The starting design was a 119-residue nanobody set against a nuclease, with its three binding loops (CDR1, CDR2 and CDR3) spread over a helix and the strands and loops beside it. All structures and outcomes described here came from model predictions, and none was measured in an experiment.

Target sequence: MYEYKIKEVVQTVDGDTVDVILDLGFNMFKKERIRLNGIDAPESRTLDTEEKMFGLEAKEFLGRRMAECQNLWVATEKDGKYGRMLGDIWCGAICINEEMVKRGYAWKYDGGKKTKNFDTLRALRVKS

Starting binder sequence: EVQLVESGGGLVQPGGSLRLSCAASGFSVDDYTMSWVRQAPGKGLEWIGRITFSGSISYNPSLKSLVTISRDNSKNTLYLQMNSLRAEDTATYYCARAGDYRNEGLGIWGQGTTVTVSS

Computed backbone of the complex, before any changes:
Amino acid sequence: MYEYKIKEVVQTVDGDTVDVILDLGFNMFKKERIRLNGIDAPESRTLDTEEKMFGLEAKEFLGRRMAECQNLWVATEKDGKYGRMLGDIWCGAICINEEMVKRGYAWKYDGGKKTKNFDTLRALRVKS
Amino acid sequence: EVQLVESGGGLVQPGGSLRLSCAASGFSVDDYTMSWVRQAPGKGLEWIGRITFSGSISYNPSLKSLVTISRDNSKNTLYLQMNSLRAEDTATYYCARAGDYRNEGLGIWGQGTTVTVSS
Repeated sequence: MYEYKIKEVVQTVDGDTVDVILDLGFNMFKKERIRLNGIDAPESRTLDTEEKMFGLEAKEFLGRRMAECQNLWVATEKDGKYGRMLGDIWCGAICINEEMVKRGYAWKYDGGKKTKNFDTLRALRVKS
Repeated sequence: EVQLVESGGGLVQPGGSLRLSCAASGFSVDDYTMSWVRQAPGKGLEWIGRITFSGSISYNPSLKSLVTISRDNSKNTLYLQMNSLRAEDTATYYCARAGDYRNEGLGIWGQGTTVTVSS
């Protein structure tokens, strides 16, 4: 398990993917694309109007949530061998991956078949 | 009521093995990051490892070869398997649920279970 401070968020690509600059220590920095582990966000670049709306909202929430965080860091098992890093993004002791699911911006995902139940997301957003 | 109850502690001989359990109620263990932490007598807290809501497991590098964290969602229970125990592993062992945005980041801790490694 590798843990890095995030020096800067370069851009939010969509609700489960972000470009960041990692602080490797010793004044060494690396740009990485991080895929948020264990979640699936609605697609923001789809012709499905409902999915696109949810995807843009997830993207905007992730970007705002990270920008508000003073202690942003990522935990990952490996360096990004296939051009992106699979990671859990943390704000202090709060896992943002988990927060995305609990607040109705993403579905929990373990690598199986993707199911896109937007009623599940709506219910969580009303509760949160 | 959210509650964590550790069990499985006791006296064990050096070189022995022990499995600790953490029974959770009031929430599902697969919805939160769960951690094991220990405190030796007269010492500070030492993080053992965690399992995230998605199932990713991380260990303290100094303990990685000695411990295994697992989770049984059907029993709503977290486990810590410990092997090749030594006297320095004598401690109170706690499970903890990570905080989230609703709890201002505050975690929830069990009362702990005591492991004594002695010949």

In CDR1, D30 made a salt bridge and a backbone hydrogen bond with target K108. D31 formed a backbone hydrogen bond to target K102, against which Y32 also rested, and T33 lay on target W90 while hydrogen-bonding to E98. In CDR2, F53 sat among target I39, N97, E98 and K108, R50 paired with target E3, S56 hydrogen-bonded to target N37, and S58 leaned on target M1. In CDR3, D100 formed a salt bridge with target K102, and Y101 lay against target E99 and R103.

Step 1 combined I57T in CDR2 with Y101L in CDR3. I57 had only grazed target M1 and E77, whereas Y101 had rested on the target helix at E99 and R103. Predicted affinity was lower, and the starting design remained the running best. The variant could not be placed reliably on the target, and the loss could not be assigned to either mutation.

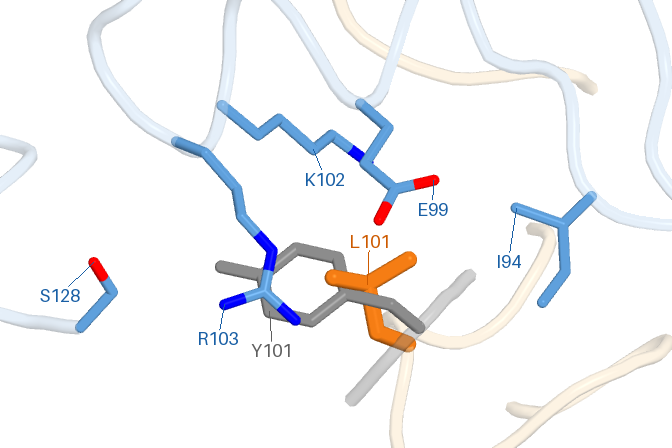
Y101L near target E99, K102 and R103, with the old side chain gray, the new one orange and target residues blue. Only one of the repeated predictions is pictured each time, with dashes for its possible hydrogen bonds; the text counts only contacts that most of the models share.

Step 2 made Y101F alone, removing the hydroxyl from the ring that met target E99 and R103. Predicted affinity was essentially unchanged, and the mutation was not kept. F101 retained those contacts and also reached target K102, which suggested that the hydroxyl contributed little.

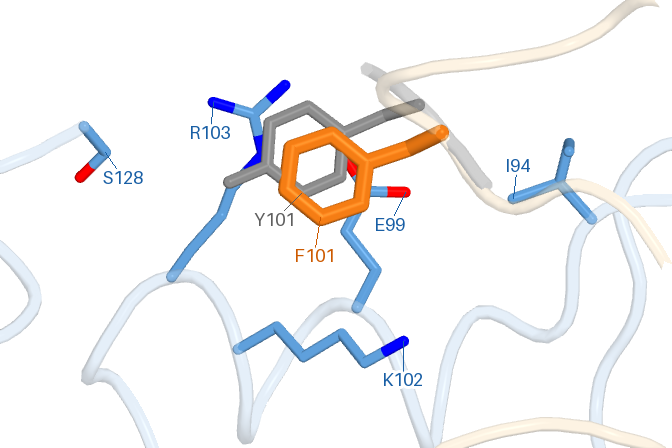
Y101F beside target E99, K102 and R103.

In step 3, S58A took the hydroxyl off the CDR2 serine that leaned on target M1. The predicted effect was neutral, so serine stayed. A58 only brushed M1, and elsewhere binder R71 came close to the like charge of target K108. The serine's contact with M1 seemed to matter little.

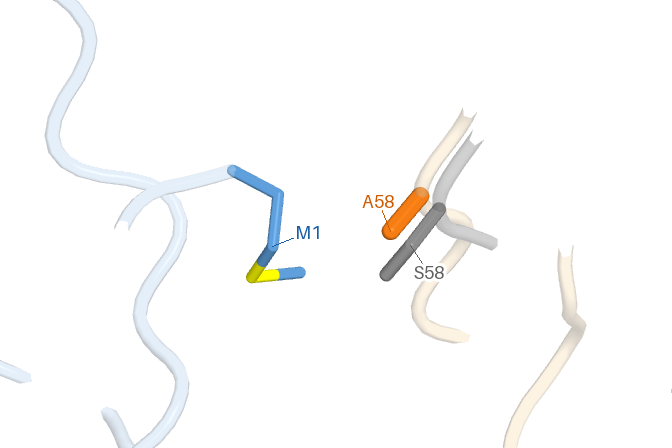
S58A next to target M1.

Step 4 introduced F53K in CDR2. The phenylalanine had nestled among target I39, N97, E98 and K108, with a backbone hydrogen bond to K108. The predicted effect was negative, and F53 was retained. No dependable binding geometry emerged. A flexible, charged lysine probably replaced the flat, nonpolar ring poorly, especially near the positive charge of target K108.

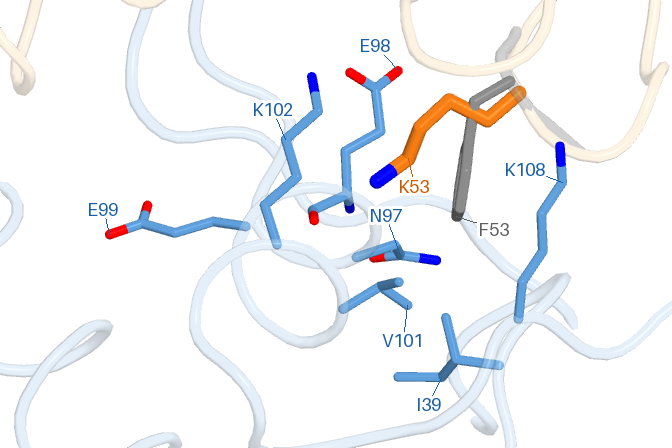
F53K laid onto the earlier design's pose, among target I39, N97, E98 and K108.

Step 5 made D31H in CDR1, where the aspartate had a backbone hydrogen bond to target K102. Predicted affinity stayed about level, and the running best did not change. H31 kept that bond, consistent with an interaction that needed no particular side chain. Both H31 and D30 settled against target K108, and binder T52 gained a hydrogen bond to target D88, while S58 lost its packing with target M1. These shifts apparently brought no net benefit.

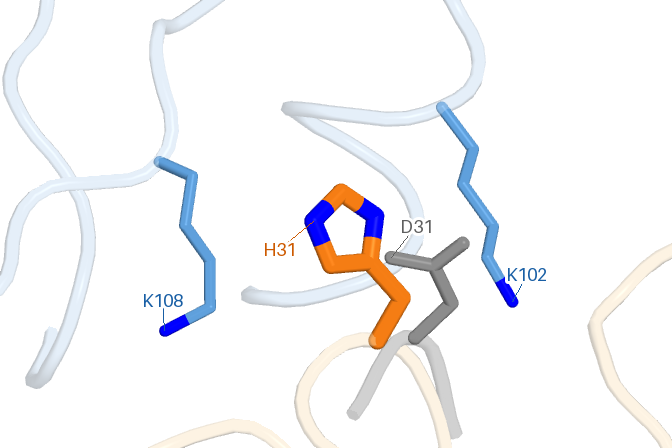
D31H with target K102 and K108.

In step 6, S54Y placed a large aromatic residue in CDR2, where serine had made only glancing contact with target N37, G38, D88 and K108. Predicted affinity was much higher, and this variant became the running best. Y54 lay against target N37, G38 and D88 and hydrogen-bonded to N37 and D88. Binder G99 also gained a backbone-to-backbone hydrogen bond with target A93, although the bond from S56 to target N37 and the salt bridge from D100 to target K102 were lost. The ring probably filled space that serine had left open while carrying its hydroxyl within reach of polar partners.

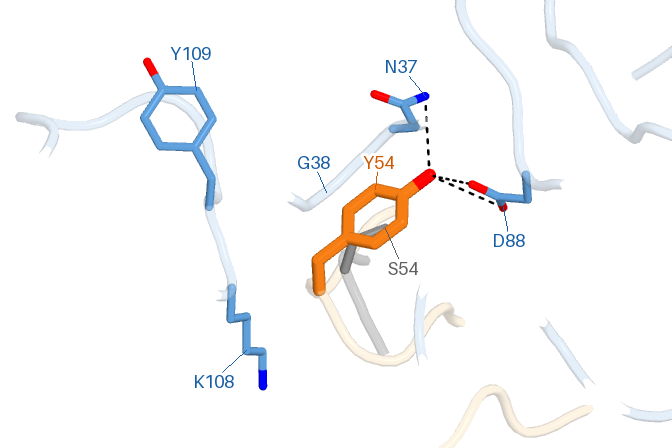
S54Y beside target N37, G38 and D88.

Step 7 applied F53K again, now with Y54 present and the phenylalanine still surrounded by target I39, N97, E98 and K108. Predicted affinity was much lower, and the mutation was discarded. The variant again lacked a reliable placement, suggesting that the neighbouring tyrosine could not compensate for lysine at this site.

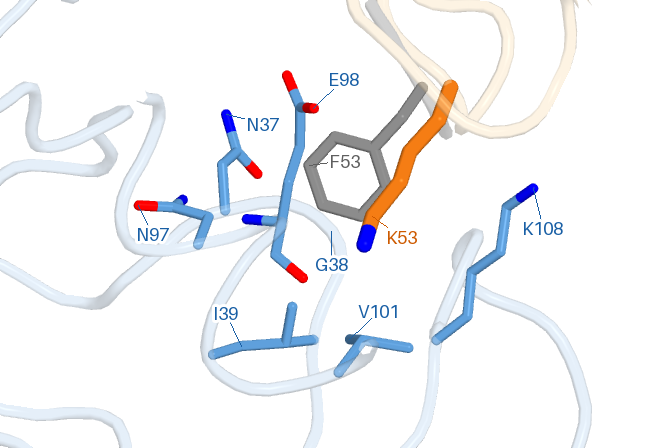
F53K overlaid on the earlier design's pose, near target I39, N97, E98 and K108.

Step 8, Y54A, cut back to a methyl group the tyrosine that engaged target N37, G38 and D88. The predicted effect was strongly negative, so Y54 stayed. There was no trustworthy complex to inspect, but removal of both the ring's packing and its hydrogen bonds was the likely cause.

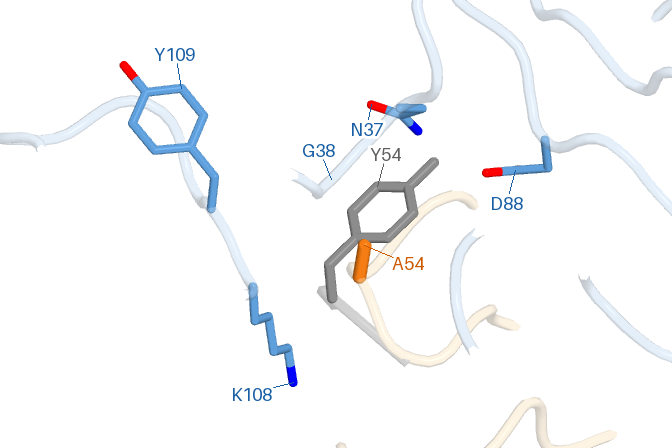
Y54A near target N37, G38 and D88.

Step 9 paired T52Y and S58R in CDR2. In the running best, T52 had just skimmed target D88, and S58 had done the same at target M1 and E77. Predicted affinity was higher, and both mutations were carried forward. Y52 pressed against target D88 and W90 and hydrogen-bonded to W90, while R58 lay along target M1 and E77 and formed a salt bridge with E77. The longer side chains plausibly closed gaps over the target's strands, one meeting an aromatic residue and the other an acidic one, but their separate contributions were not resolved.

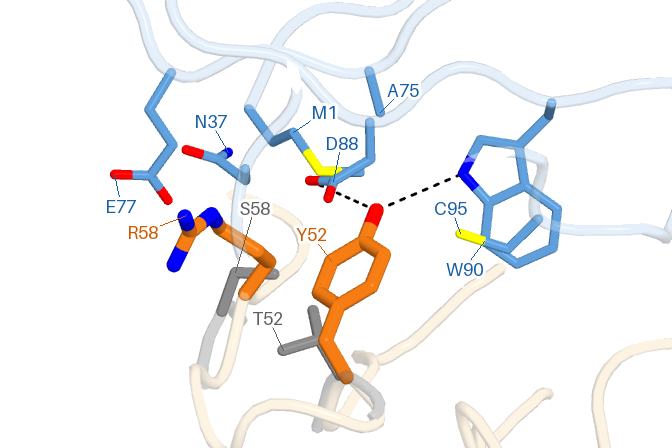
T52Y and S58R with target M1, E77, D88 and W90.

Step 10 combined Y54S with Y101F. Y54 had contacted target N37, G38 and D88, and Y101 had contacted target E99 and R103. The pair gave much lower predicted affinity and was dropped. The binder's position on the target was uncertain. Because Y101F had been neutral in the starting design, Y54S was the more likely cause, though this step did not separate them.

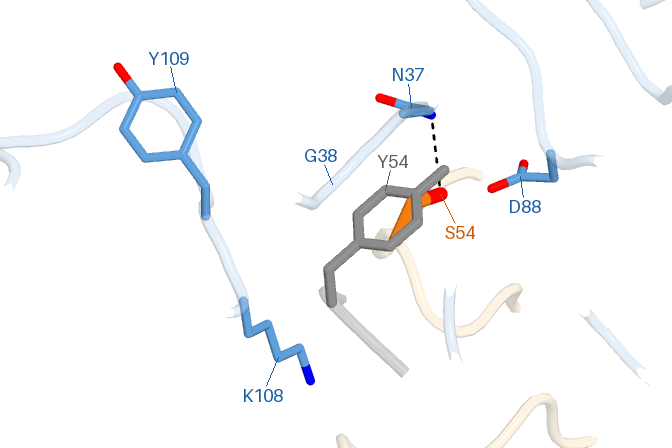
Y54S beside target N37, G38 and D88.

In step 11, Y54A was made with Y52 and R58 in place, again removing the ring from target N37, G38 and D88. Predicted affinity was much lower, leaving the running best as it was. A54 touched target G38 and K108 but made no hydrogen bonds, and Y52 lost its bond to target W90. New contacts formed from F53 to target V101, from S56 to target N37 and from R58 to target D88, yet they apparently could not replace what the tyrosine had supplied.

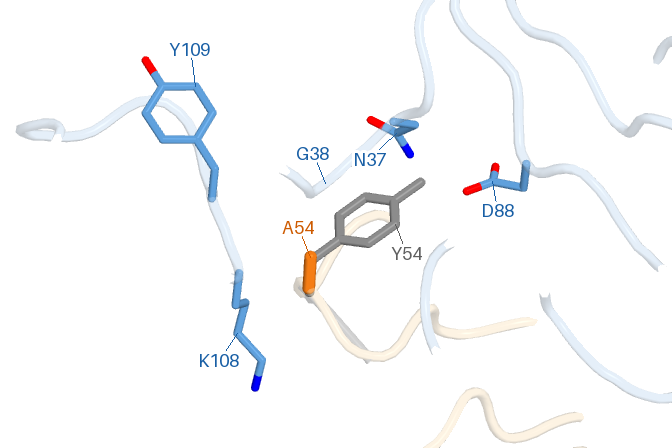
Y54A with target N37, G38, D88 and K108.

Step 12 joined T33M in CDR1 with Y54S. T33 had rested on target W90 and hydrogen-bonded to E98, while Y54 had bonded to target N37 and D88. The predicted effect was strongly negative, and neither mutation was kept. No convincing arrangement of the complex was found. Methionine lacks threonine's hydroxyl, but any cost of that change could not be distinguished from the loss of Y54.

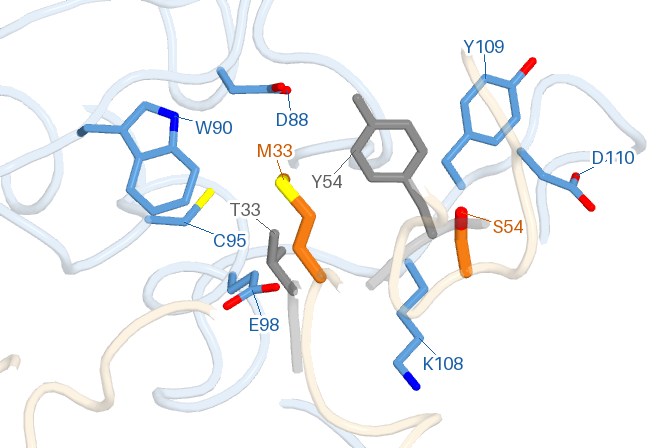
Y54S and T33M near target D88, W90, E98 and K108.

Step 13 made Y54S alone, returning the original serine to the site facing target N37, G38 and D88. The result was a much lower predicted affinity, and tyrosine was retained. S54 packed only against G38, and Y52 again lost its hydrogen bond to target W90, hinting that Y54 helped seat its neighbour. This mutation was enough by itself to produce a large loss like those in steps 10 and 12.

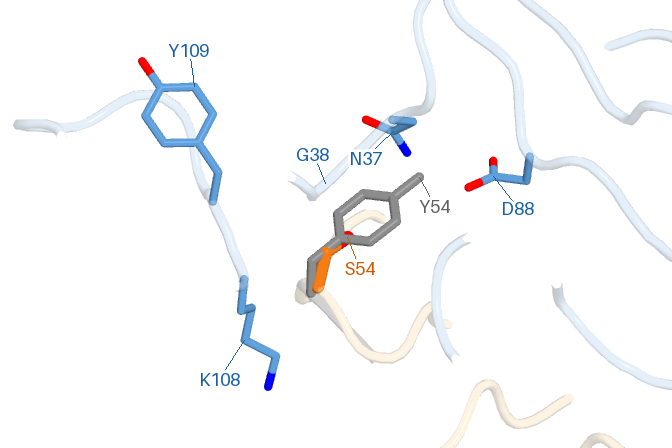
Y54S with target N37, G38, D88 and K108.

Step 14 combined F53Q in CDR2 with G107W in CDR3. F53 had occupied the patch formed by target I39, N97, E98 and K108, whereas G107 had scarcely reached target A93. Predicted affinity was much lower, and both mutations were set aside. The variant had no well-defined position on the target. Replacing the ring with a polar side chain may have hurt, as with F53K, but the bulk of tryptophan could also have been responsible.

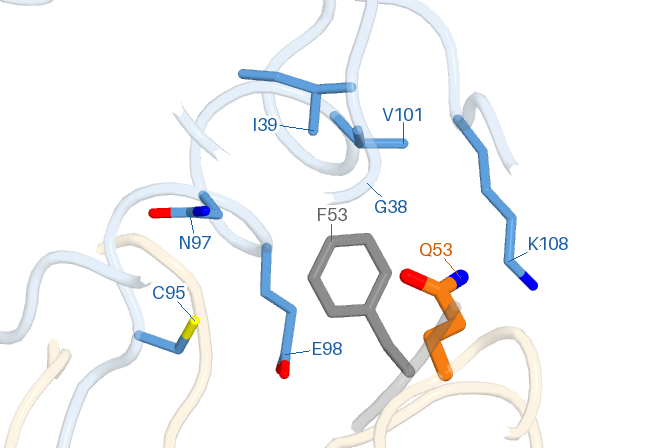
F53Q laid onto the earlier design's pose, among target I39, N97, E98 and K108.

In step 15, Y101N substituted a small amide for the CDR3 ring lying on target E99 and R103. Predicted affinity was about the same, and Y101 remained in the running best. N101 gave up those contacts and only grazed target R65 and I94, while binder E104 came to rest on target Q70. Either the ring contributed little or the new contact offset its loss.

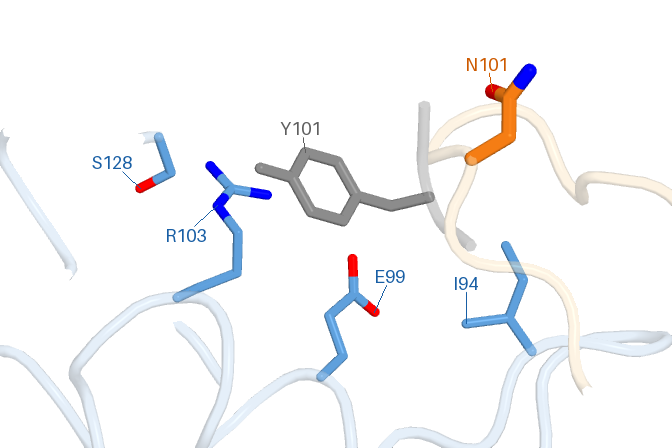
Y101N near target I94, E99 and R103.

Step 16, Y54H, put a smaller aromatic ring where tyrosine had hydrogen-bonded to target N37 and D88. The predicted effect was negative, though less so than with alanine or serine, and Y54 was kept. H54 still lay against N37 and G38 and bonded to D88, but it lacked the bond to N37 and the packing against D88. Histidine seemed to be a partial substitute, with suitable chemistry but less reach.

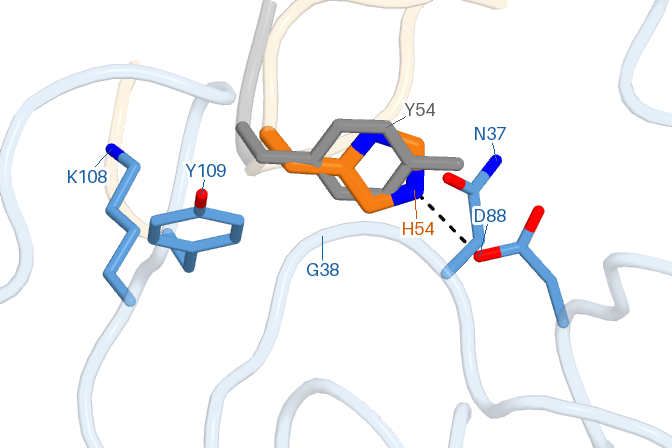
Y54H beside target N37, G38 and D88.

Step 17 introduced G107V in CDR3, at the glycine that lay at the edge of contact with target A93. Predicted affinity was higher, and the variant became the running best. V107 also made only marginal contact with A93, so the contacts did not explain the gain. One possibility was that valine, being less flexible than glycine, steadied the loop.

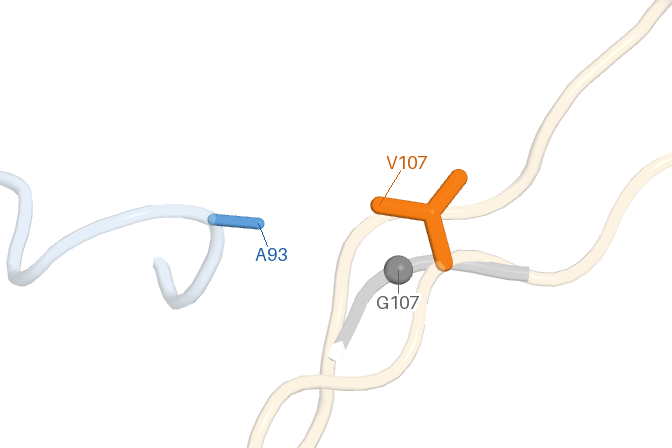
G107V next to target A93.

Step 18 made G99S in CDR3, where the glycine's backbone had hydrogen-bonded to that of target A93. The predicted effect was negative, and glycine stayed. S99 preserved the bond and added packing against target A93 and I94, so no lost contact accounted for the result. A side chain may have crowded this close approach or disfavored a backbone shape open to glycine.

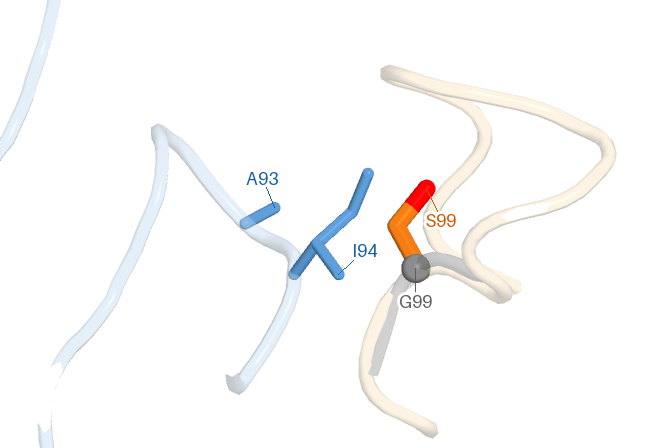
G99S with target A93 and I94.

The best design overall was the one from step 17, which carried T52Y, S54Y, S58R and G107V. Its predicted affinity was much higher than that of the starting design, and its interface was modelled with confidence.

Final binder sequence: EVQLVESGGGLVQPGGSLRLSCAASGFSVDDYTMSWVRQAPGKGLEWIGRIYFYGSIRYNPSLKSLVTISRDNSKNTLYLQMNSLRAEDTATYYCARAGDYRNEGLVIWGQGTTVTVSS

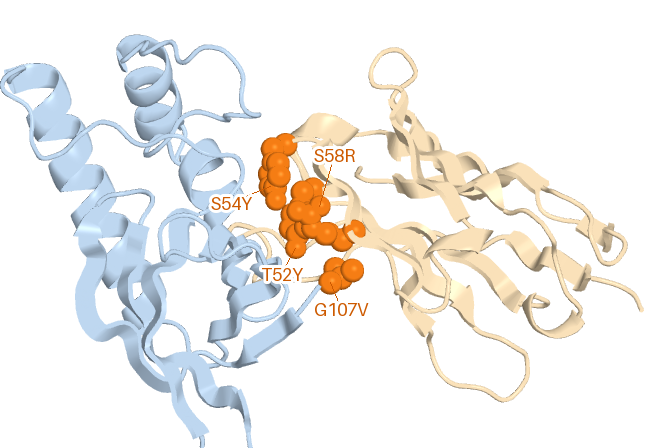
The whole final complex, with the target pale blue, the binder pale orange and the side chains that differ from the start as orange spheres.

Against this target, the predictions favored a binder built around an aromatic stretch of CDR2. The clearest preference was for tyrosine at position 54, which in the final design covered target N37, G38 and D88 and hydrogen-bonded to D88. Beside it, phenylalanine at 53 suited the surface formed by target I39, N97, E98 and K108. Tyrosine at 52, against target D88, W90 and C95, and arginine at 58, paired with target E77, were favored together. Around this core, CDR1 kept its hydrogen bonds to target E98, K102 and K108, and R50 kept its salt bridge with target E3, although the need for those interactions was not tested in isolation. In CDR3, the predictions preferred glycine to serine at 99 and valine to glycine at 107.

The changes to avoid, by the same predictions, were lysine at binder position 53, serine at 99, and a shorter residue at 54, where histidine cost less than alanine or serine. D31H, Y101F and Y101N left predicted affinity about level, so those binder positions appeared more tolerant. Added contact did not always help, and the largest predicted gain came where a small residue at the edge of contact gave way to one that could both pack against the target and hydrogen-bond to it.